# Fitting a minibinder to a bacterial phosphohydrolase

This site on a bacterial metal-dependent phosphohydrolase poses a problem of mixed chemistry. Nonpolar side chains lie among amides, histidines and charged groups, so a binder must cover the hydrocarbon while compensating any polar group it strips of water. All structures and outcomes here are computed predictions, untested by experiment.

Target sequence: MKVMGRGHPSETECLRLMDEYEMLPNIRAHSRRVHDVALLLGEHLFEAGLKLELPLLKAGALLHDIAKTATINNGGDHARLGAEWLSRRGHPAVAEIIREHVCLSRNPEEPWPLREVEIVNYADKRVLHDRVVTLNQRFDDLRQRYGRTEAALSRITANQRRSQCLEQKIFAHITISPDDLLAINEWS

Starting 68-residue minibinder: ILERIEDALNSGKLSESQIQDLEDFLELVEKALAMGFSDDLLERILDRMEEAYAEGFDISIDDLDYFQ

Structure prediction before any mutation:
Amino acid sequence: MKVMGRGHPSETECLRLMDEYEMLPNIRAHSRRVHDVALLLGEHLFEAGLKLELPLLKAGALLHDIAKTATINNGGDHARLGAEWLSRRGHPAVAEIIREHVCLSRNPEEPWPLREVEIVNYADKRVLHDRVVTLNQRFDDLRQRYGRTEAALSRITANQRRSQCLEQKIFAHITISPDDLLAINEWS
Amino acid sequence: ILERIEDALNSGKLSESQIQDLEDFLELVEKALAMGFSDDLLERILDRMEEAYAEGFDISIDDLDYFQ
């Protein structure tokens, strides 16, 4: 019985959904690493007093790319489709993280309180394939792969600046540094 | 799909980075087939990669929709 979403999917349920929606293995590996970064940050932010729902953050990070495999072959919007899937399964809060994770509705330069989706967006930028990297490493890779025009380079550089601003905003609350996240690469 | 990937790798038309991308995709294909994924989806992903390569880009599966 689900009049509203009563809870967020557990890790086991998230993994089952990954199987059901046939996420490709490297997309699953990427999503797991994003989850590791997001949850580490979320735990520190929660202990610092921010009002975050850690189960929501965990599910949002695990499932943010749930529709990416399905949309590769038709060029569809994986954020919109994944949000539709999770909403229909009774997880509207997770659906909203998925819907917004590519293009945040709030400018990180403004004094909005941090939400779970900003943490997922940031964590996604700290992971290249299945490895935690610096923002510089991530965005240098994107410029190399996609920076064929001045317009593309400008967009990538603007996205890096927004991500750097979000990094400063997150780490202003907590005692670890952005480089401390690199230790996650030693986790199995 | 494996024959298409092998043909592309032997074509002589790919950069070193594009060759590495296809070799990484080959490994993904083997894992996906072992997990029971269909060929049709994997063929469509390869179509998208080939389109990007025709424009001279290197690409990975994780990055296909980055700037949608």

Each mutant is built on the baseline, the best design so far, and compared with it. All replacements are in the binder.

## Mutant 1: positions 56 and 66

With glutamate in place of Gly56 and arginine in place of Tyr66, the binder is predicted to grip less tightly. Gly56, in a loop, grazes target Arg148, while Tyr66, in the second strand, rests against target Lys125. Arginine might repel that lysine, but the mutant cannot be placed reliably enough to tell.

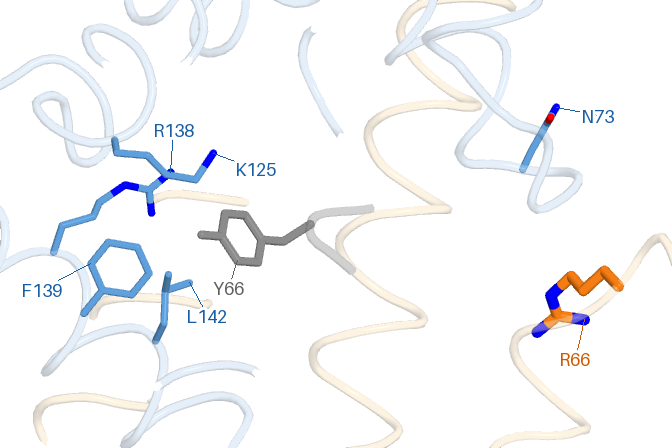
Arginine (orange) in place of Tyr66 (gray), overlaid on the baseline pose, with target Lys125, Arg138 and Phe139 in blue. Only one of the repeated predictions is pictured each time, with dashes for its possible hydrogen bonds; the text follows the consensus of the predictions, so the two can differ.

## Mutant 2: positions 60 and 65

Given aspartate in place of Ser60 and glutamine in place of Asp65, the binder is predicted to bind better. Where serine only skims the surface, Asp60 in the first strand hydrogen-bonds to target His129 and makes a backbone hydrogen bond with target Tyr146, despite the nearby negative charge of target Asp141. Position 65 stays peripheral. Neither replacement is tested alone, and both enter the baseline.

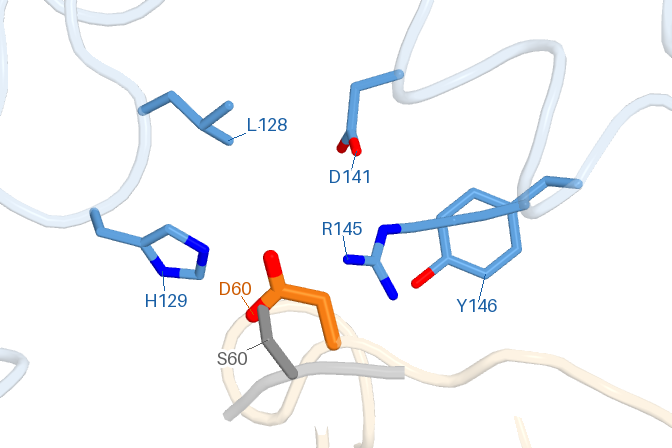
Aspartate in place of Ser60, with target His129, Asp141, Arg145 and Tyr146.

## Mutant 3: position 62

Introduced into the binder, tyrosine in place of Asp62 leaves predicted affinity about the same. This loop residue trades hydrogen bonds with target Asn26 and Lys68 for packing against target Asn26 and His129. The exchange appears roughly even, and the baseline stands.

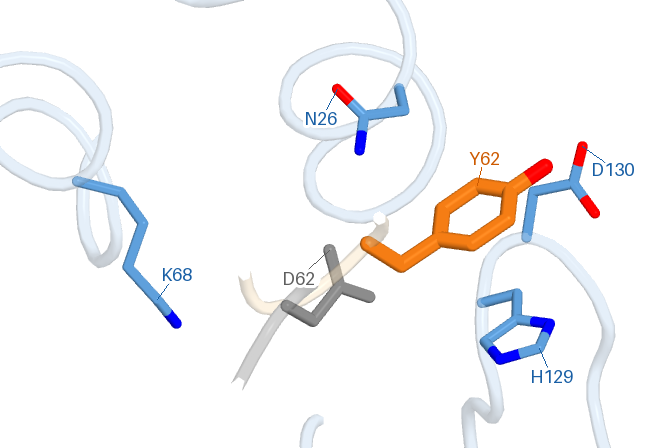
Tyrosine in place of Asp62, with target Asn26, Lys68, His129 and Asp130.

## Mutant 4: positions 28 and 62

As I read the prediction, valine in place of Leu28 with tyrosine in place of Asp62 is a gain for binding. Val28, on the second helix, keeps target Pro25 and Asn26 and adds Leu24, while Tyr62 again meets target Asn26 and His129. The binder repositions, bringing its Leu41 onto target Glu22 and its Ile45 onto target Leu24. Since tyrosine alone is neutral, the smaller valine may allow a seating that favors the ring. Both are kept.

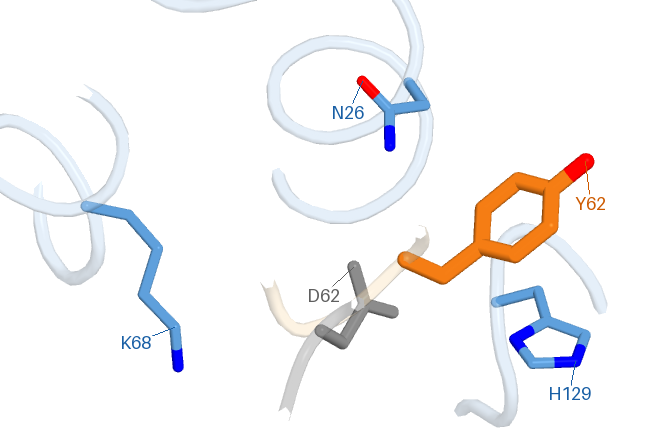
Tyrosine in place of Asp62, with target Asn26, Lys68 and His129.

## Mutant 5: position 59

With phenylalanine in place of Ile59, predicted affinity goes up. The first-strand isoleucine has no consistent partner, and the ring only brushes target Ile72, so the benefit is probably indirect. Binder Ile45 now reaches target Ile72, binder Tyr62 adds target His30, and binder Asp63 forms a salt bridge with target Lys68. Phe59 joins the baseline.

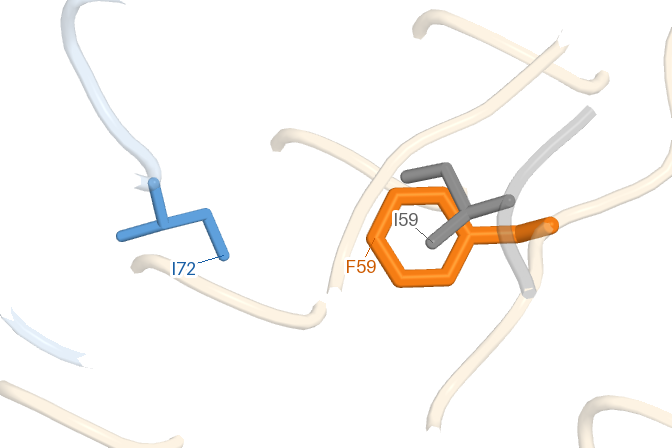
Phenylalanine in place of Ile59, with target Ile72.

## Mutant 6: positions 61 and 62

Valine in place of Ile61 with asparagine in place of Tyr62 brings a large loss in computed affinity. Position 61 keeps its backbone hydrogen bond to target Asn26. Asn62 hydrogen-bonds with target Asn26 and His129 but lacks the ring's contact with His30. The binder shifts and its Asp63 salt bridge breaks, losses the new bonds apparently cannot offset.

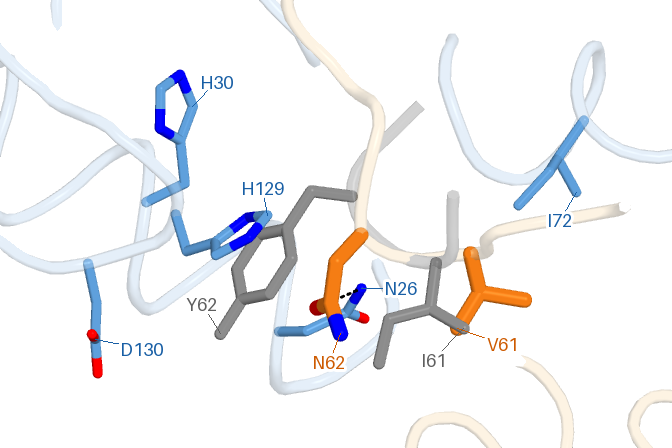
Asparagine in place of Tyr62 and valine in place of Ile61, with target Asn26, His30, Ile72 and His129.

## Mutant 7: positions 41 and 59

The form with proline in place of Leu41 and methionine in place of Phe59 is predicted to grip far less tightly. Leu41 lies against target Glu22 and Thr69, whereas proline merely grazes Asn73. Met59 loses the ring's light touch on target Ile72, and the binder moves. Lacking an amide hydrogen, proline may distort the third helix, though either replacement could contribute.

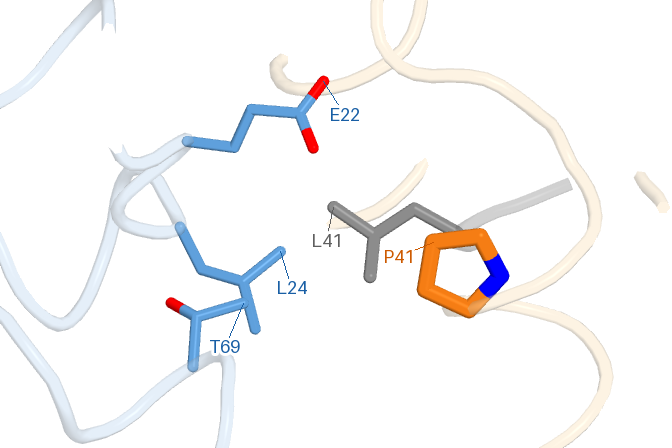
Proline in place of Leu41, with target Glu22, Leu24 and Thr69.

## Mutant 8: positions 60 and 67

Given valine in place of Asp60 and aspartate in place of Phe67, the binder is expected to bind worse. Valine cannot reproduce the carboxylate's hydrogen bond to target Tyr146. In the second strand, Phe67 leans on target Arg148, while Asp67, in an altered pose, only skims target His78 and Val102. Either loss may matter.

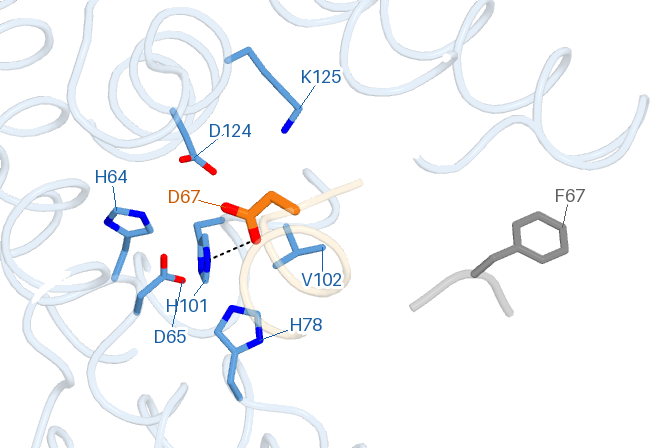
Aspartate in place of Phe67, the old binder overlaid on the new pose, with target His78, His101 and Val102.

## Mutant 9: position 62

Introduced alone, aspartate in place of Tyr62 severely compromises modelled affinity. The backbone hydrogen bond with target Lys68 survives, but packing against target Asn26, His30 and His129 disappears, and the binder's third helix loses target Glu22, Leu24 and Ile72. These two side chains are about equivalent in mutant 3, so the ring's value seems to depend on Val28, Phe59 or both.

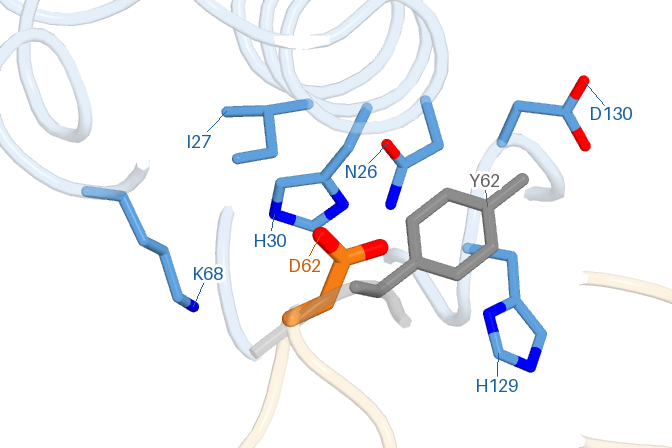
Aspartate in place of Tyr62, with target Asn26, His30, Lys68 and His129.

## Mutant 10: position 62

On my reading, arginine in place of Tyr62 is a heavy loss for predicted binding. Arginine retains target His129 but gives up Asn26 and His30, and it puts positive charge near target Arg145 as the binder shifts. Length evidently does not substitute for a neutral aromatic ring.

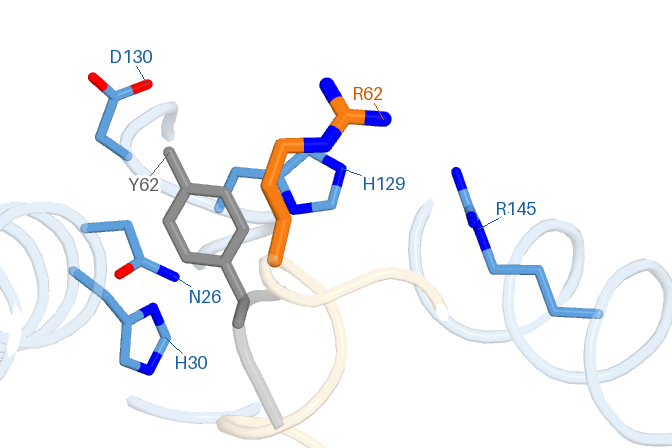
Arginine in place of Tyr62, with target Asn26, His30, His129 and Arg145.

## Mutant 11: positions 60 and 62

With serine in place of Asp60 and aspartate in place of Tyr62, predicted affinity falls steeply. This removes both the carboxylate bonded to target Tyr146 and the ring against the target's histidines. No dependable complex emerges, so there are no new contacts to interpret.

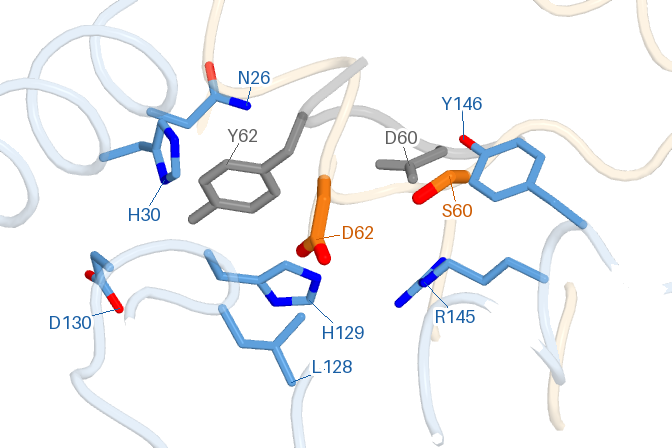
Aspartate in place of Tyr62 and serine in place of Asp60, overlaid on the baseline pose, with target Asn26, His30, His129 and Tyr146.

## Mutant 12: positions 35 and 67

Leucine in place of both Met35 and Phe67 gives a loss in computed affinity. Met35, on the second helix, spans target Pro25 and Arg28, but the shorter leucine reaches only Pro25, which binder Val28 now releases. Position 67 moves from target Arg148 to Arg145 and Tyr146. Thinner packing around the proline is one plausible cause.

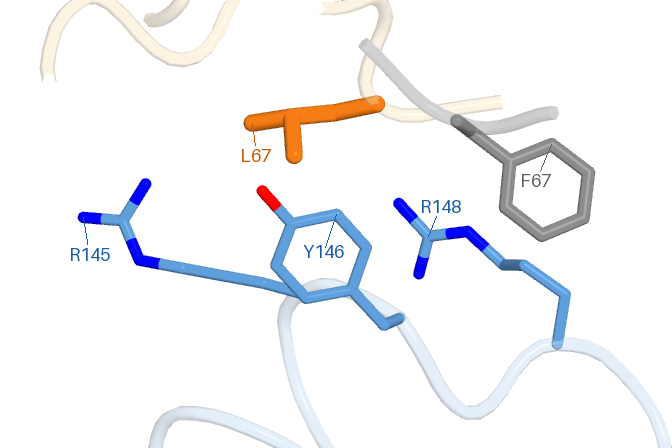
Leucine in place of Phe67, with target Arg145, Tyr146 and Arg148.

## Mutant 13: position 28

With alanine in place of Val28, the binder is expected to grip far less tightly. Alanine keeps target Asn26 but loses Pro25. As the binder reseats, its Met35, Leu41 and Ile45 leave target Arg28, Glu22 and Leu24, respectively. I infer a narrow size preference, with leucine too bulky and alanine too small.

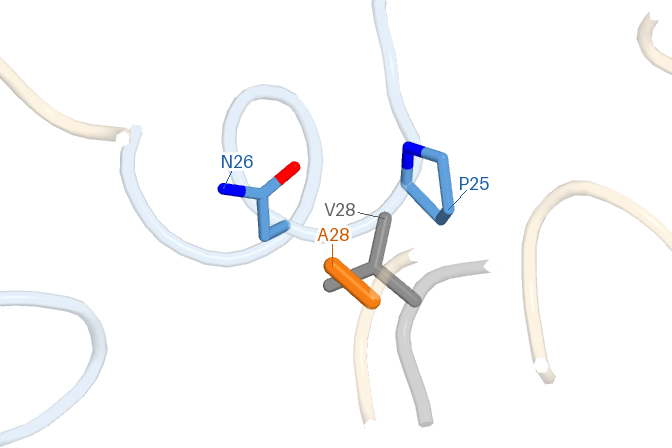
Alanine in place of Val28, with target Pro25 and Asn26.

## Mutant 14: positions 61 and 67

Given valine in place of Ile61 and serine in place of Phe67, the binder is predicted to bind better. Val61 preserves the backbone hydrogen bond to target Asn26. Position 67 leaves target Arg148 for Arg145 and Tyr146, and its neighbors engage: binder Gln65 hydrogen-bonds to target Tyr146, while binder Gln68 pairs backbones with target Arg145 and lies against Arg148. A small residue may let the tail settle, though Val61 could share the credit. Both are carried forward.

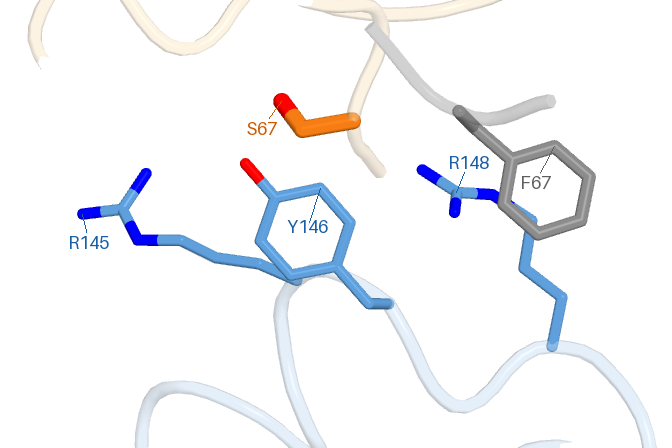
Serine in place of Phe67, with target Arg145, Tyr146 and Arg148.

## Mutant 15: positions 37 and 62

Introduced together, isoleucine in place of Phe37 and asparagine in place of Tyr62 greatly reduce modelled affinity. In the loop between helices, Ile37 holds target Glu22 and Leu24 but loses Met23. Asn62 again gains hydrogen bonds while giving up target His30, and the pose changes. The resemblance to mutant 6 points toward the missing tyrosine, without clearing Ile37.

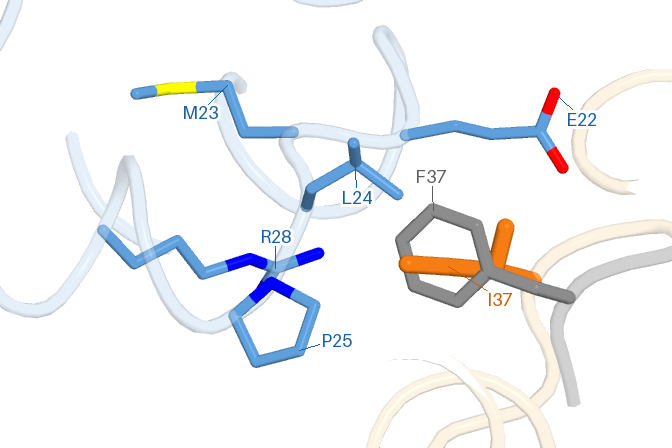
Isoleucine in place of Phe37, with target Glu22, Met23 and Leu24.

## Mutant 16: position 63

To my eye, phenylalanine in place of Asp63 is a major loss for predicted binding. The loop's salt bridge with target Lys68 gives way to glancing contacts. Binder Tyr62 also loses target His30, and binder Leu64 loses target Ile27, suggesting that the charge pair helps seat its neighbors.

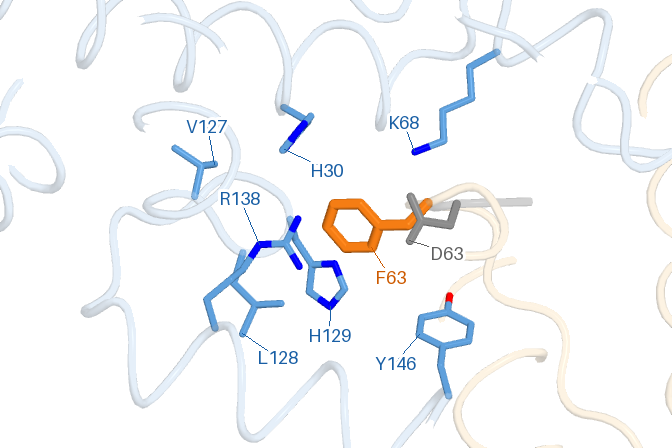
Phenylalanine in place of Asp63, with target His30, Lys68, Arg138 and Tyr146.

## Mutant 17: positions 63 and 67

With tyrosine in place of Asp63 and aspartate in place of Ser67, predicted affinity drops sharply. Tyr63 exchanges the salt bridge for a hydrogen bond to target Arg138, and binder Tyr62 again parts from target His30. Asp67 keeps target Arg145 but loses Tyr146. This fits a preference for acid at position 63, although both replacements may contribute.

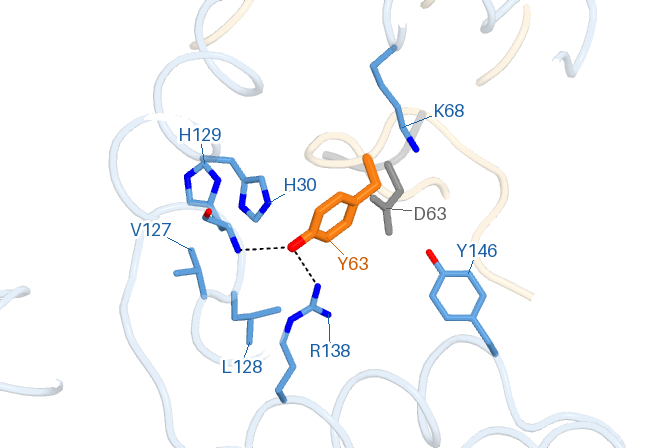
Tyrosine in place of Asp63, with target His30, Lys68, Arg138 and Tyr146.

## What this target wants

The best design is mutant 14, confidently modelled and predicted to bind far better than the start. It carries Val28, Phe59, Asp60, Val61, Tyr62, Gln65 and Ser67.

Final sequence: ILERIEDALNSGKLSESQIQDLEDFLEVVEKALAMGFSDDLLERILDRMEEAYAEGFDFDVYDLQYSQ

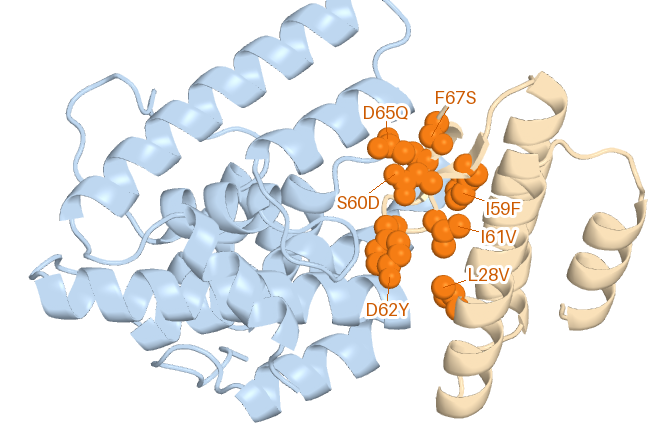
The final complex, target pale blue and binder pale orange, with side chains that differ from the start as orange spheres.

The predictions favor nonpolar cover for target Glu22 through Asn26 and for Ile72, supplied by binder Val28, Met35, Phe37, Leu41, Ile45 and Leu64. Position 28 does best at valine's size, and phenylalanine at 59 helps with little direct contact.

Around the binder's last loop, they favor tyrosine at 62 against target Asn26, His30 and His129, once Val28 and Phe59 are present. They also favor aspartate at 63 for target Lys68. Paired replacements give more tentative support to aspartate at 60 and serine at 67, both beside target Tyr146.

The clearest things to avoid are alanine at 28, aspartate or arginine at 62, and an aromatic ring at 63. Proline at 41, asparagine at 62 and aspartate at 67 are also suspect, though each appears only alongside another replacement.